Target, a bacterial glutaredoxin domain-containing protein: MTIDVYGATWCGDCRQAKNTLDKLGAAYTWHNIEEEEGAADRAVAISGQMHIPVVRYDDGSFQVEPSAVDIKNKLQELGLLAD

Starting binder, a 94-residue minibinder: DDDDDDDEEEDLERLLKYLKRKKENGKPISVTRAMFMFFRLEKNADEEMAREFNRKKREIMSLDISEEEKGRAFITLIIEFIEKLLERLRRRRR

Predicted complex (target, then binder):
């Protein structure tokens, strides 16, 4: 099971997405688009947009600039919420 | 997002420092990375500022120069964009 988060350190929304995943106990891989070769291009390939964060889930779905509620609902749908 | 203005200023300052160092060292950024930065800044801009910077972006994209040279031109444009956003944020606080 792999959740991928594409973003940048200068991006507050990206930080909020990571914090939400951390608080909900979800494991994810961080892809810094300024440092990881090819990560920016992959983020565009996933979403078709020039916006971050991009959160990609193991079922092939993705979210662009999701709220904490959006992330929680998706984790619940996938059975990944720790209760 | 009541605390976002303080975080926003810190994030803008962090990005500004990063870009000024790239410019000082003569290092480019890719156009793709520049666009992620540009559209993020556009979300914070008022309508007049967004029109101004979108016009300048289109001017760079239309130049008959290499992608690397466009990336360098975008560093300068994005620095200017950040500085205007910071000026507006700081005026509101002070």
């Amino acid at each position: 099971m792999t959740i991928d988060v594409y973003g940048a350190t200068w991006c507050g929304d990206c930080r909020q997405a990571k914090n939400t995943l951390d608080k909900l106990g979800a494991a994810y891989t961080w892809h810094n688009i300024e440092e990881e070769e090819g990560a920016a291009d992959r983020a565009v390939a996933i979403s078709g947009q020039m916006h971050i964060p991009v959160v990609r889930y193991d079922d092939g779905s993705f979210q662009v600039e999701p709220s904490a509620v959006d992330i929680k609902n998706k984790l619940q749908e996938l059975g990944l919420l720790a209760d | 997002d009541d605390d976002d203005d303080d975080d926003e200023e810190e994030d803008l300052e962090r990005l500004l420092k990063y870009l000024k160092r790239k410019k000082e060292n003569g290092k480019p950024i890719s156009v793709t990375r520049a666009m992620f930065m540009f559209f993020r800044l556009e979300k914070n801009a008022d309508e007049e500022m967004a029109r101004e910077f979108n016009r300048k972006k289109r001017e760079i994209m239309s130049l008959d120069i290499s992608e690397e040279e466009k990336g360098r031109a975008f560093i300068t444009l994005i620095i200017e964009f950040i500085e205007k956003l910071l000026e507006r944020l700081r005026r509101r606080r002070r």

The site on the target takes in loop residues Thr9, Trp10, Cys11, Ile33, Glu34, Met50, His51, Ile52 and Glu65, plus helical residues Gly12, Asp13, Arg15, Gln16, Ala40, Asp41 and Val44. The binder meets it with its first two helices, and every substitution below is in the binder. All structures and outcomes here are computational predictions, with no experimental measurement behind them.

The first variant changes aspartate 11 to methionine, leucine 15 to tryptophan, tyrosine 18 to asparagine and lysine 43 to aspartate, and ranks lower than the start. No reliable binding mode emerges. The binder's Asp11 and Lys43 had formed salt bridges, the first with target Arg15 and the second with target Asp13 and Glu65, so losing them may contribute.

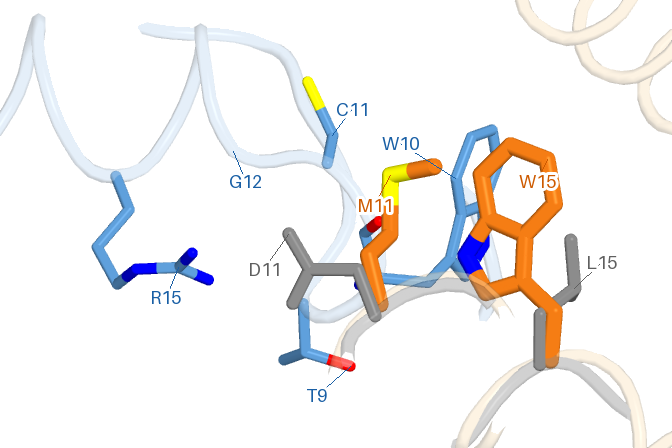
Aspartate 11 to methionine and leucine 15 to tryptophan, overlaid on the starting pose near target Trp10 and Arg15, with old side chains gray, new ones orange and target residues blue. Throughout, dashed lines are the polar contacts of just the one model drawn; the text goes by what most predictions agree on, which may be fewer bonds.

Changing arginine 40 to tyrosine and aspartate 46 to proline is predicted to be beneficial, and this becomes the current lead. Tyr40, in helix 2, lies against target Trp10 as arginine did, while loop position 46 makes no lasting contact. An aromatic partner may suit the tryptophan, though the proline could also be responsible.

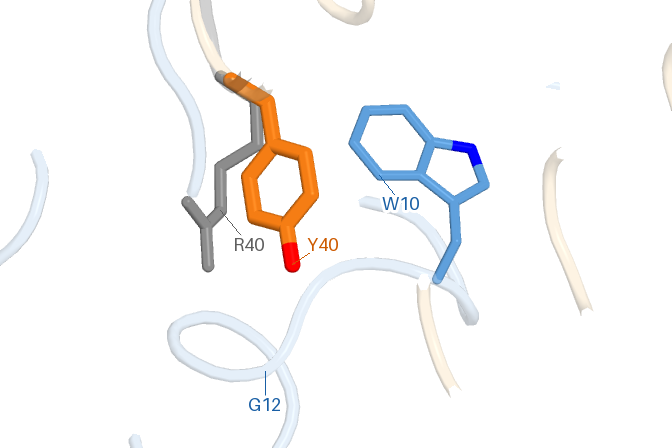
Arginine 40 to tyrosine, beside target Trp10 and Gly12.

Tyrosine 18 to phenylalanine with phenylalanine 39 to methionine is predicted to be neutral and is not kept. Position 18 loses its hydrogen bond to target Glu34 but still touches it, and Met39 covers target Met50 and His51 as the ring did. Neither the hydroxyl nor that ring seems essential.

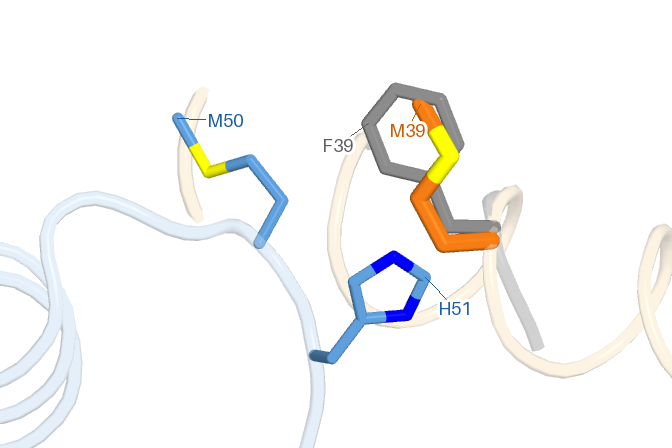
Phenylalanine 39 to methionine, beside target Met50 and His51.

With phenylalanine 36 to histidine and lysine 43 to methionine, the binder ranks far lower and has no dependable pose. Phe36 had filled a largely hydrophobic patch of target Ile33, Ala40, Val44, Met50, His51 and Ile52. A polar ring probably suits it poorly, but the Lys43 salt bridges are removed too.

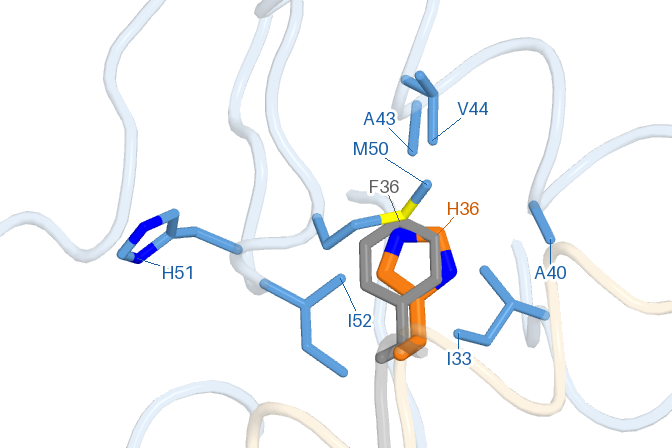
Phenylalanine 36 to histidine, among target Ile33, Val44, Met50 and Ile52.

Aspartate 11 to asparagine, tyrosine 18 to histidine, arginine 33 to tyrosine and lysine 43 to glutamate together rank level with the current lead, which stays. Asn11 hydrogen-bonds to target Arg15 and the Gly12 backbone, and Tyr33 adds packing and a hydrogen bond to target Trp10. His18 drops the hydrogen bond to target Glu34, and Glu43 forfeits the salt bridges. Gains may be offsetting losses.

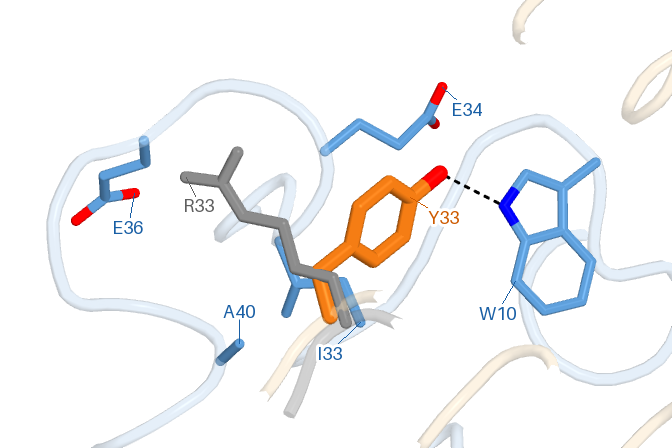
Arginine 33 to tyrosine, near target Trp10, Ile33 and Glu34.

Methionine 37 to leucine, alone, is predicted to bind worse. Both side chains rest on target Trp10, so the contacts leave the drop unexplained.

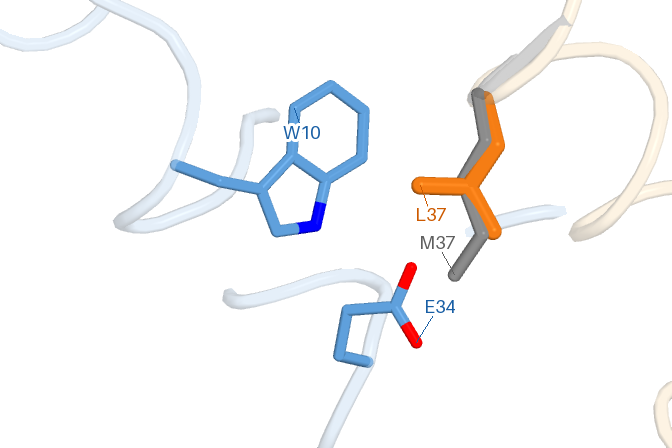
Methionine 37 to leucine, near target Trp10 and Glu34.

Threonine 32 to tyrosine is predicted to be deleterious. In helix 2, threonine touches target Ala40 and hydrogen-bonds to target Asp41. Tyrosine gives up both to lean on Asp41 and Met50, suggesting that a small polar residue fits better here.

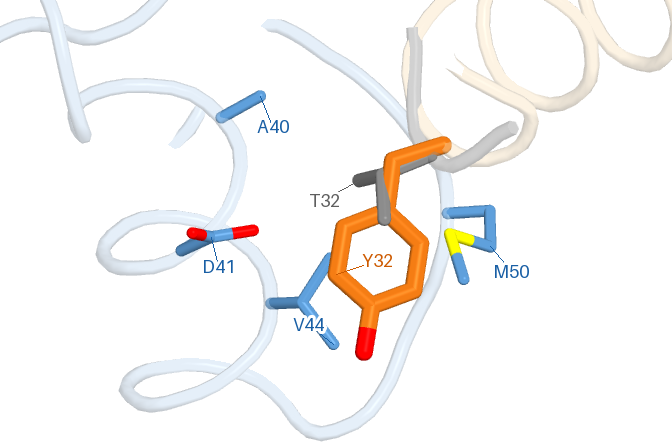
Threonine 32 to tyrosine, near target Ala40, Asp41 and Met50.

Aspartate 11 to glutamate ranks lower. This helix 1 residue still touches target Trp10 and gains a hydrogen bond to the Gly12 backbone, but the salt bridge with target Arg15 disappears. The charge is unchanged, so the extra length probably misplaces the carboxylate.

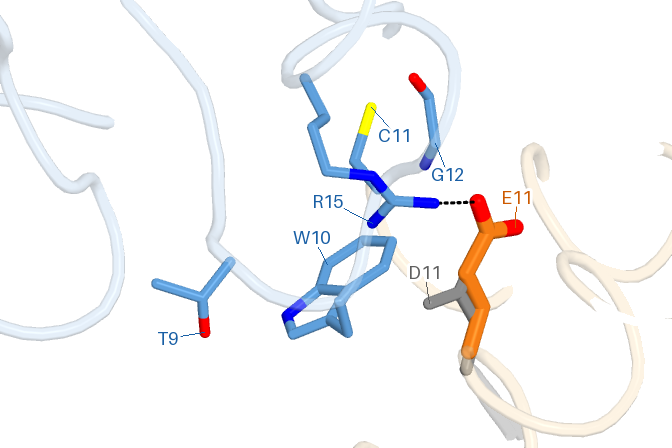
Aspartate 11 to glutamate, near target Trp10, Gly12 and Arg15.

A variant with aspartate 11 to tryptophan and methionine 35 to phenylalanine is predicted to bind much worse, and cannot be placed with confidence. Bulky rings replace both the partner of target Arg15 and a flexible chain on target Met50. Either could crowd the interface.

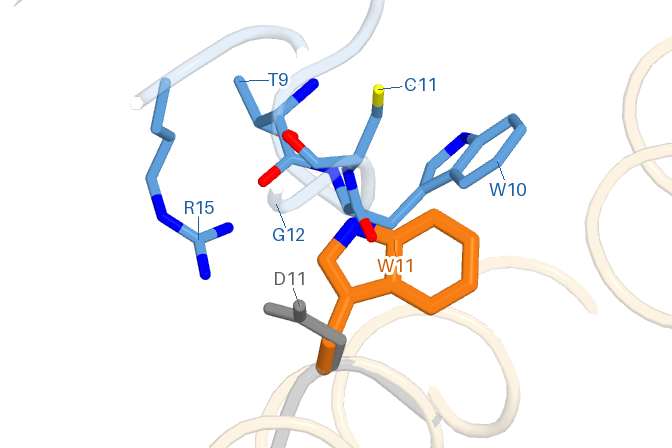
Aspartate 11 to tryptophan, overlaid on the current lead's pose near target Trp10 and Arg15.

Combining aspartate 11 to glutamate, leucine 15 to phenylalanine, arginine 33 to lysine and phenylalanine 36 to tyrosine ranks lower, with an uncertain pose. Glu11 was already unfavorable alone. The others alter contacts with target Trp10, Glu34 and the hydrophobic patch, but their effects cannot be separated.

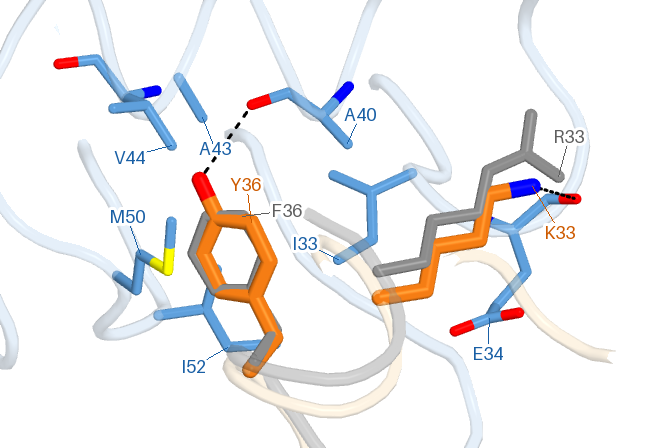
Phenylalanine 36 to tyrosine and arginine 33 to lysine, near target Ile33, Glu34 and Met50.

Methionine 35 to isoleucine, methionine 37 to valine and tyrosine 40 to threonine are together predicted to be strongly deleterious. No convincing complex forms. The original residues covered target Met50 and Trp10, and shorter, beta-branched replacements may reach less well while also destabilizing helix 2.

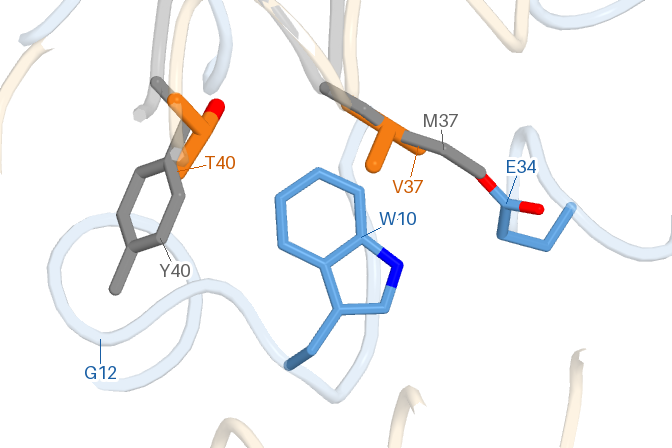
Tyrosine 40 to threonine and methionine 37 to valine, around target Trp10.

Phenylalanine 36 to isoleucine is predicted to bind better and becomes the current lead. Isoleucine keeps target Ile33, Met50 and Ile52 but lets go of Ala40, Val44 and His51, while the binder's Arg33 shifts its packing from target Glu34 to Ala40. Hydrophobic fit apparently matters more here than breadth of contact.

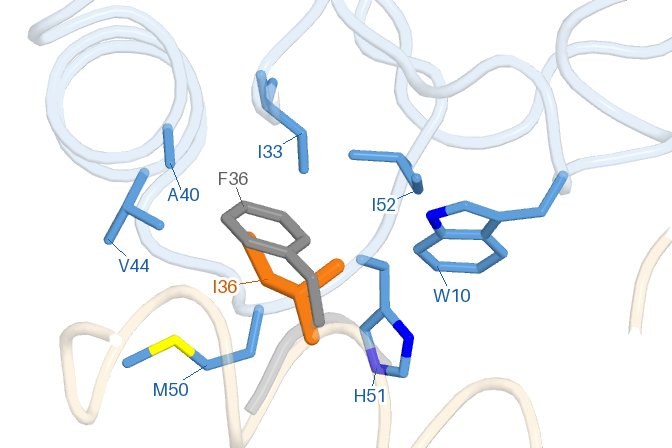
Phenylalanine 36 to isoleucine, among target Ile33, Met50 and Ile52.

Aspartate 6 to tyrosine with methionine 37 to threonine leaves the ranking about the same, so neither is retained. Tyr6, in a loop, only grazes target Arg15, and Thr37 still meets target Trp10. Methionine thus looks replaceable at 37, at least in this pairing.

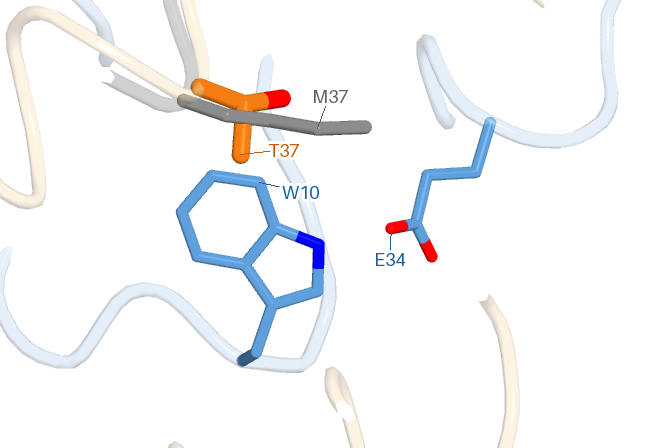
Methionine 37 to threonine, near target Trp10 and Glu34.

Arginine 14 to lysine, methionine 49 to threonine and arginine 94 to glutamine rank higher together, and all carry forward. In helix 1, Lys14 trades a hydrogen bond to the target's Thr9 backbone for packing on Trp10, though it remains near the like-charged Arg15. The binder's Ile36 also regains target Ala40. Positions 49 and 94 lack steady target contacts, so the new packing is a plausible but unproven cause.

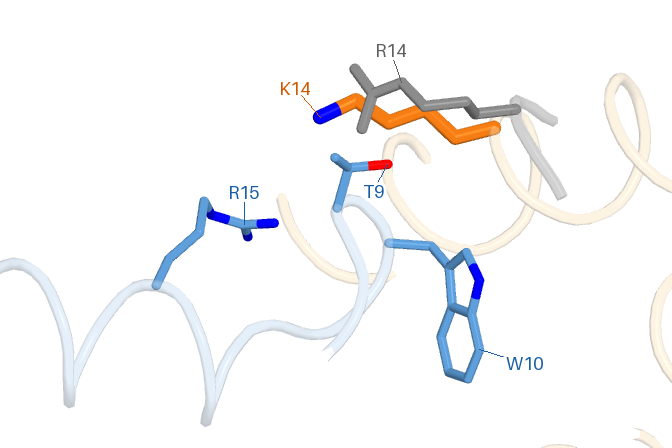
Arginine 14 to lysine, near target Thr9, Trp10 and Arg15.

With aspartate 11 to glycine, arginine 33 to tyrosine and isoleucine 36 to serine, predicted binding is much worse. Gly11 scarcely reaches target Trp10 and Arg15, Ser36 exchanges its hydrophobic packing for a hydrogen bond to the target's Met50 backbone, and the binder's Tyr40 loses its bond to the Trp10 backbone. Tyr33 hydrogen-bonds to target Trp10 and Glu34, apparently without compensating.

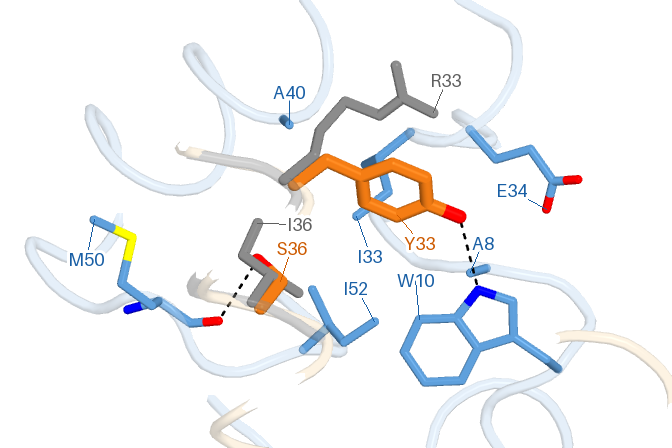
Arginine 33 to tyrosine and isoleucine 36 to serine, near target Trp10, Ile33, Glu34 and Met50.

Aspartate 11 to asparagine, tyrosine 18 to methionine, glutamate 24 to arginine and phenylalanine 53 to tyrosine are jointly predicted to be beneficial, giving a new current lead. Asn11 stays on target Trp10 and holds Arg15 by a hydrogen bond in place of the salt bridge. Met18 keeps the packing on target Glu34, and positions 24 and 53 have no persistent target contact. These contacts do not single out a cause.

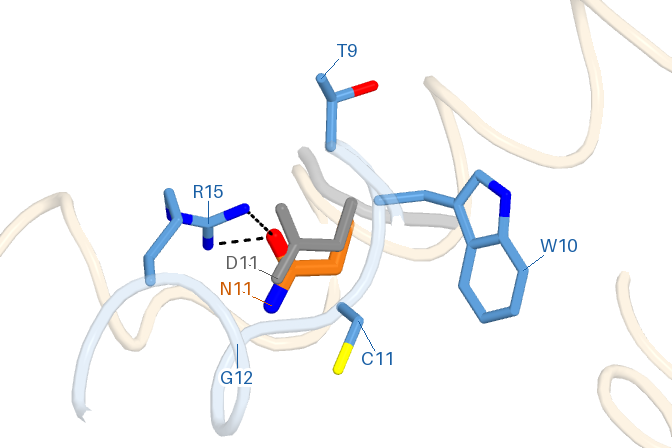
Aspartate 11 to asparagine, near target Trp10 and Arg15.

That variant is the best overall, ranking far above the start with a confidently predicted interface: DDDDDDDEEENLEKLLKMLKRKKRNGKPISVTRAMIMFFYLEKNAPEETAREYNRKKREIMSLDISEEEKGRAFITLIIEFIEKLLERLRRRRQ

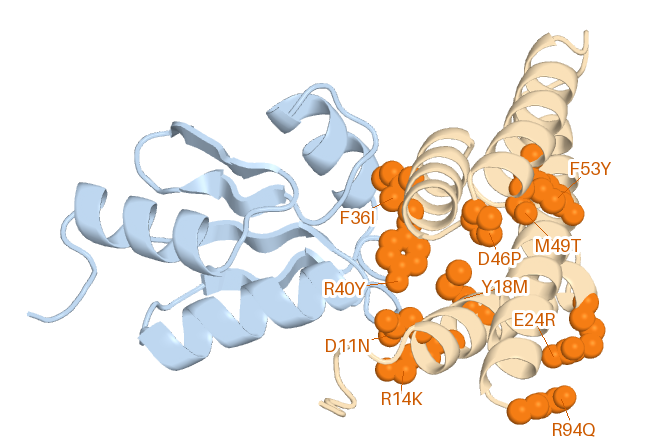
The final complex, with the target pale blue, the binder pale orange and side chains that differ from the start as orange spheres.

The predictions favor a binder that surrounds target Trp10, here with Asn11, Lys14, Leu15, Met37 and Tyr40, the last also hydrogen-bonding to its backbone. They also favor a hydrophobic residue at binder position 36, isoleucine over phenylalanine, against target Ile33, Met50 and Ile52, with Met35 and Phe39 nearby on Met50.

Around these, the preferred designs have a short polar side chain at 11, asparagine or aspartate, engaging target Arg15, and a small one at 32 bonding to target Asp41. Binder Arg33 pairs with target Glu34, and Lys43 with target Asp13 and Glu65, although a neutral variant replaced both. Position 18 appears tolerant.

The clearest things to avoid are glutamate at 11, tyrosine at 32 and leucine at 37, each predicted to be deleterious alone. Polar residues at 36, bulky residues or glycine at 11, and several beta-branched substitutions at once in helix 2 also look unfavorable, though that evidence comes only from combined changes.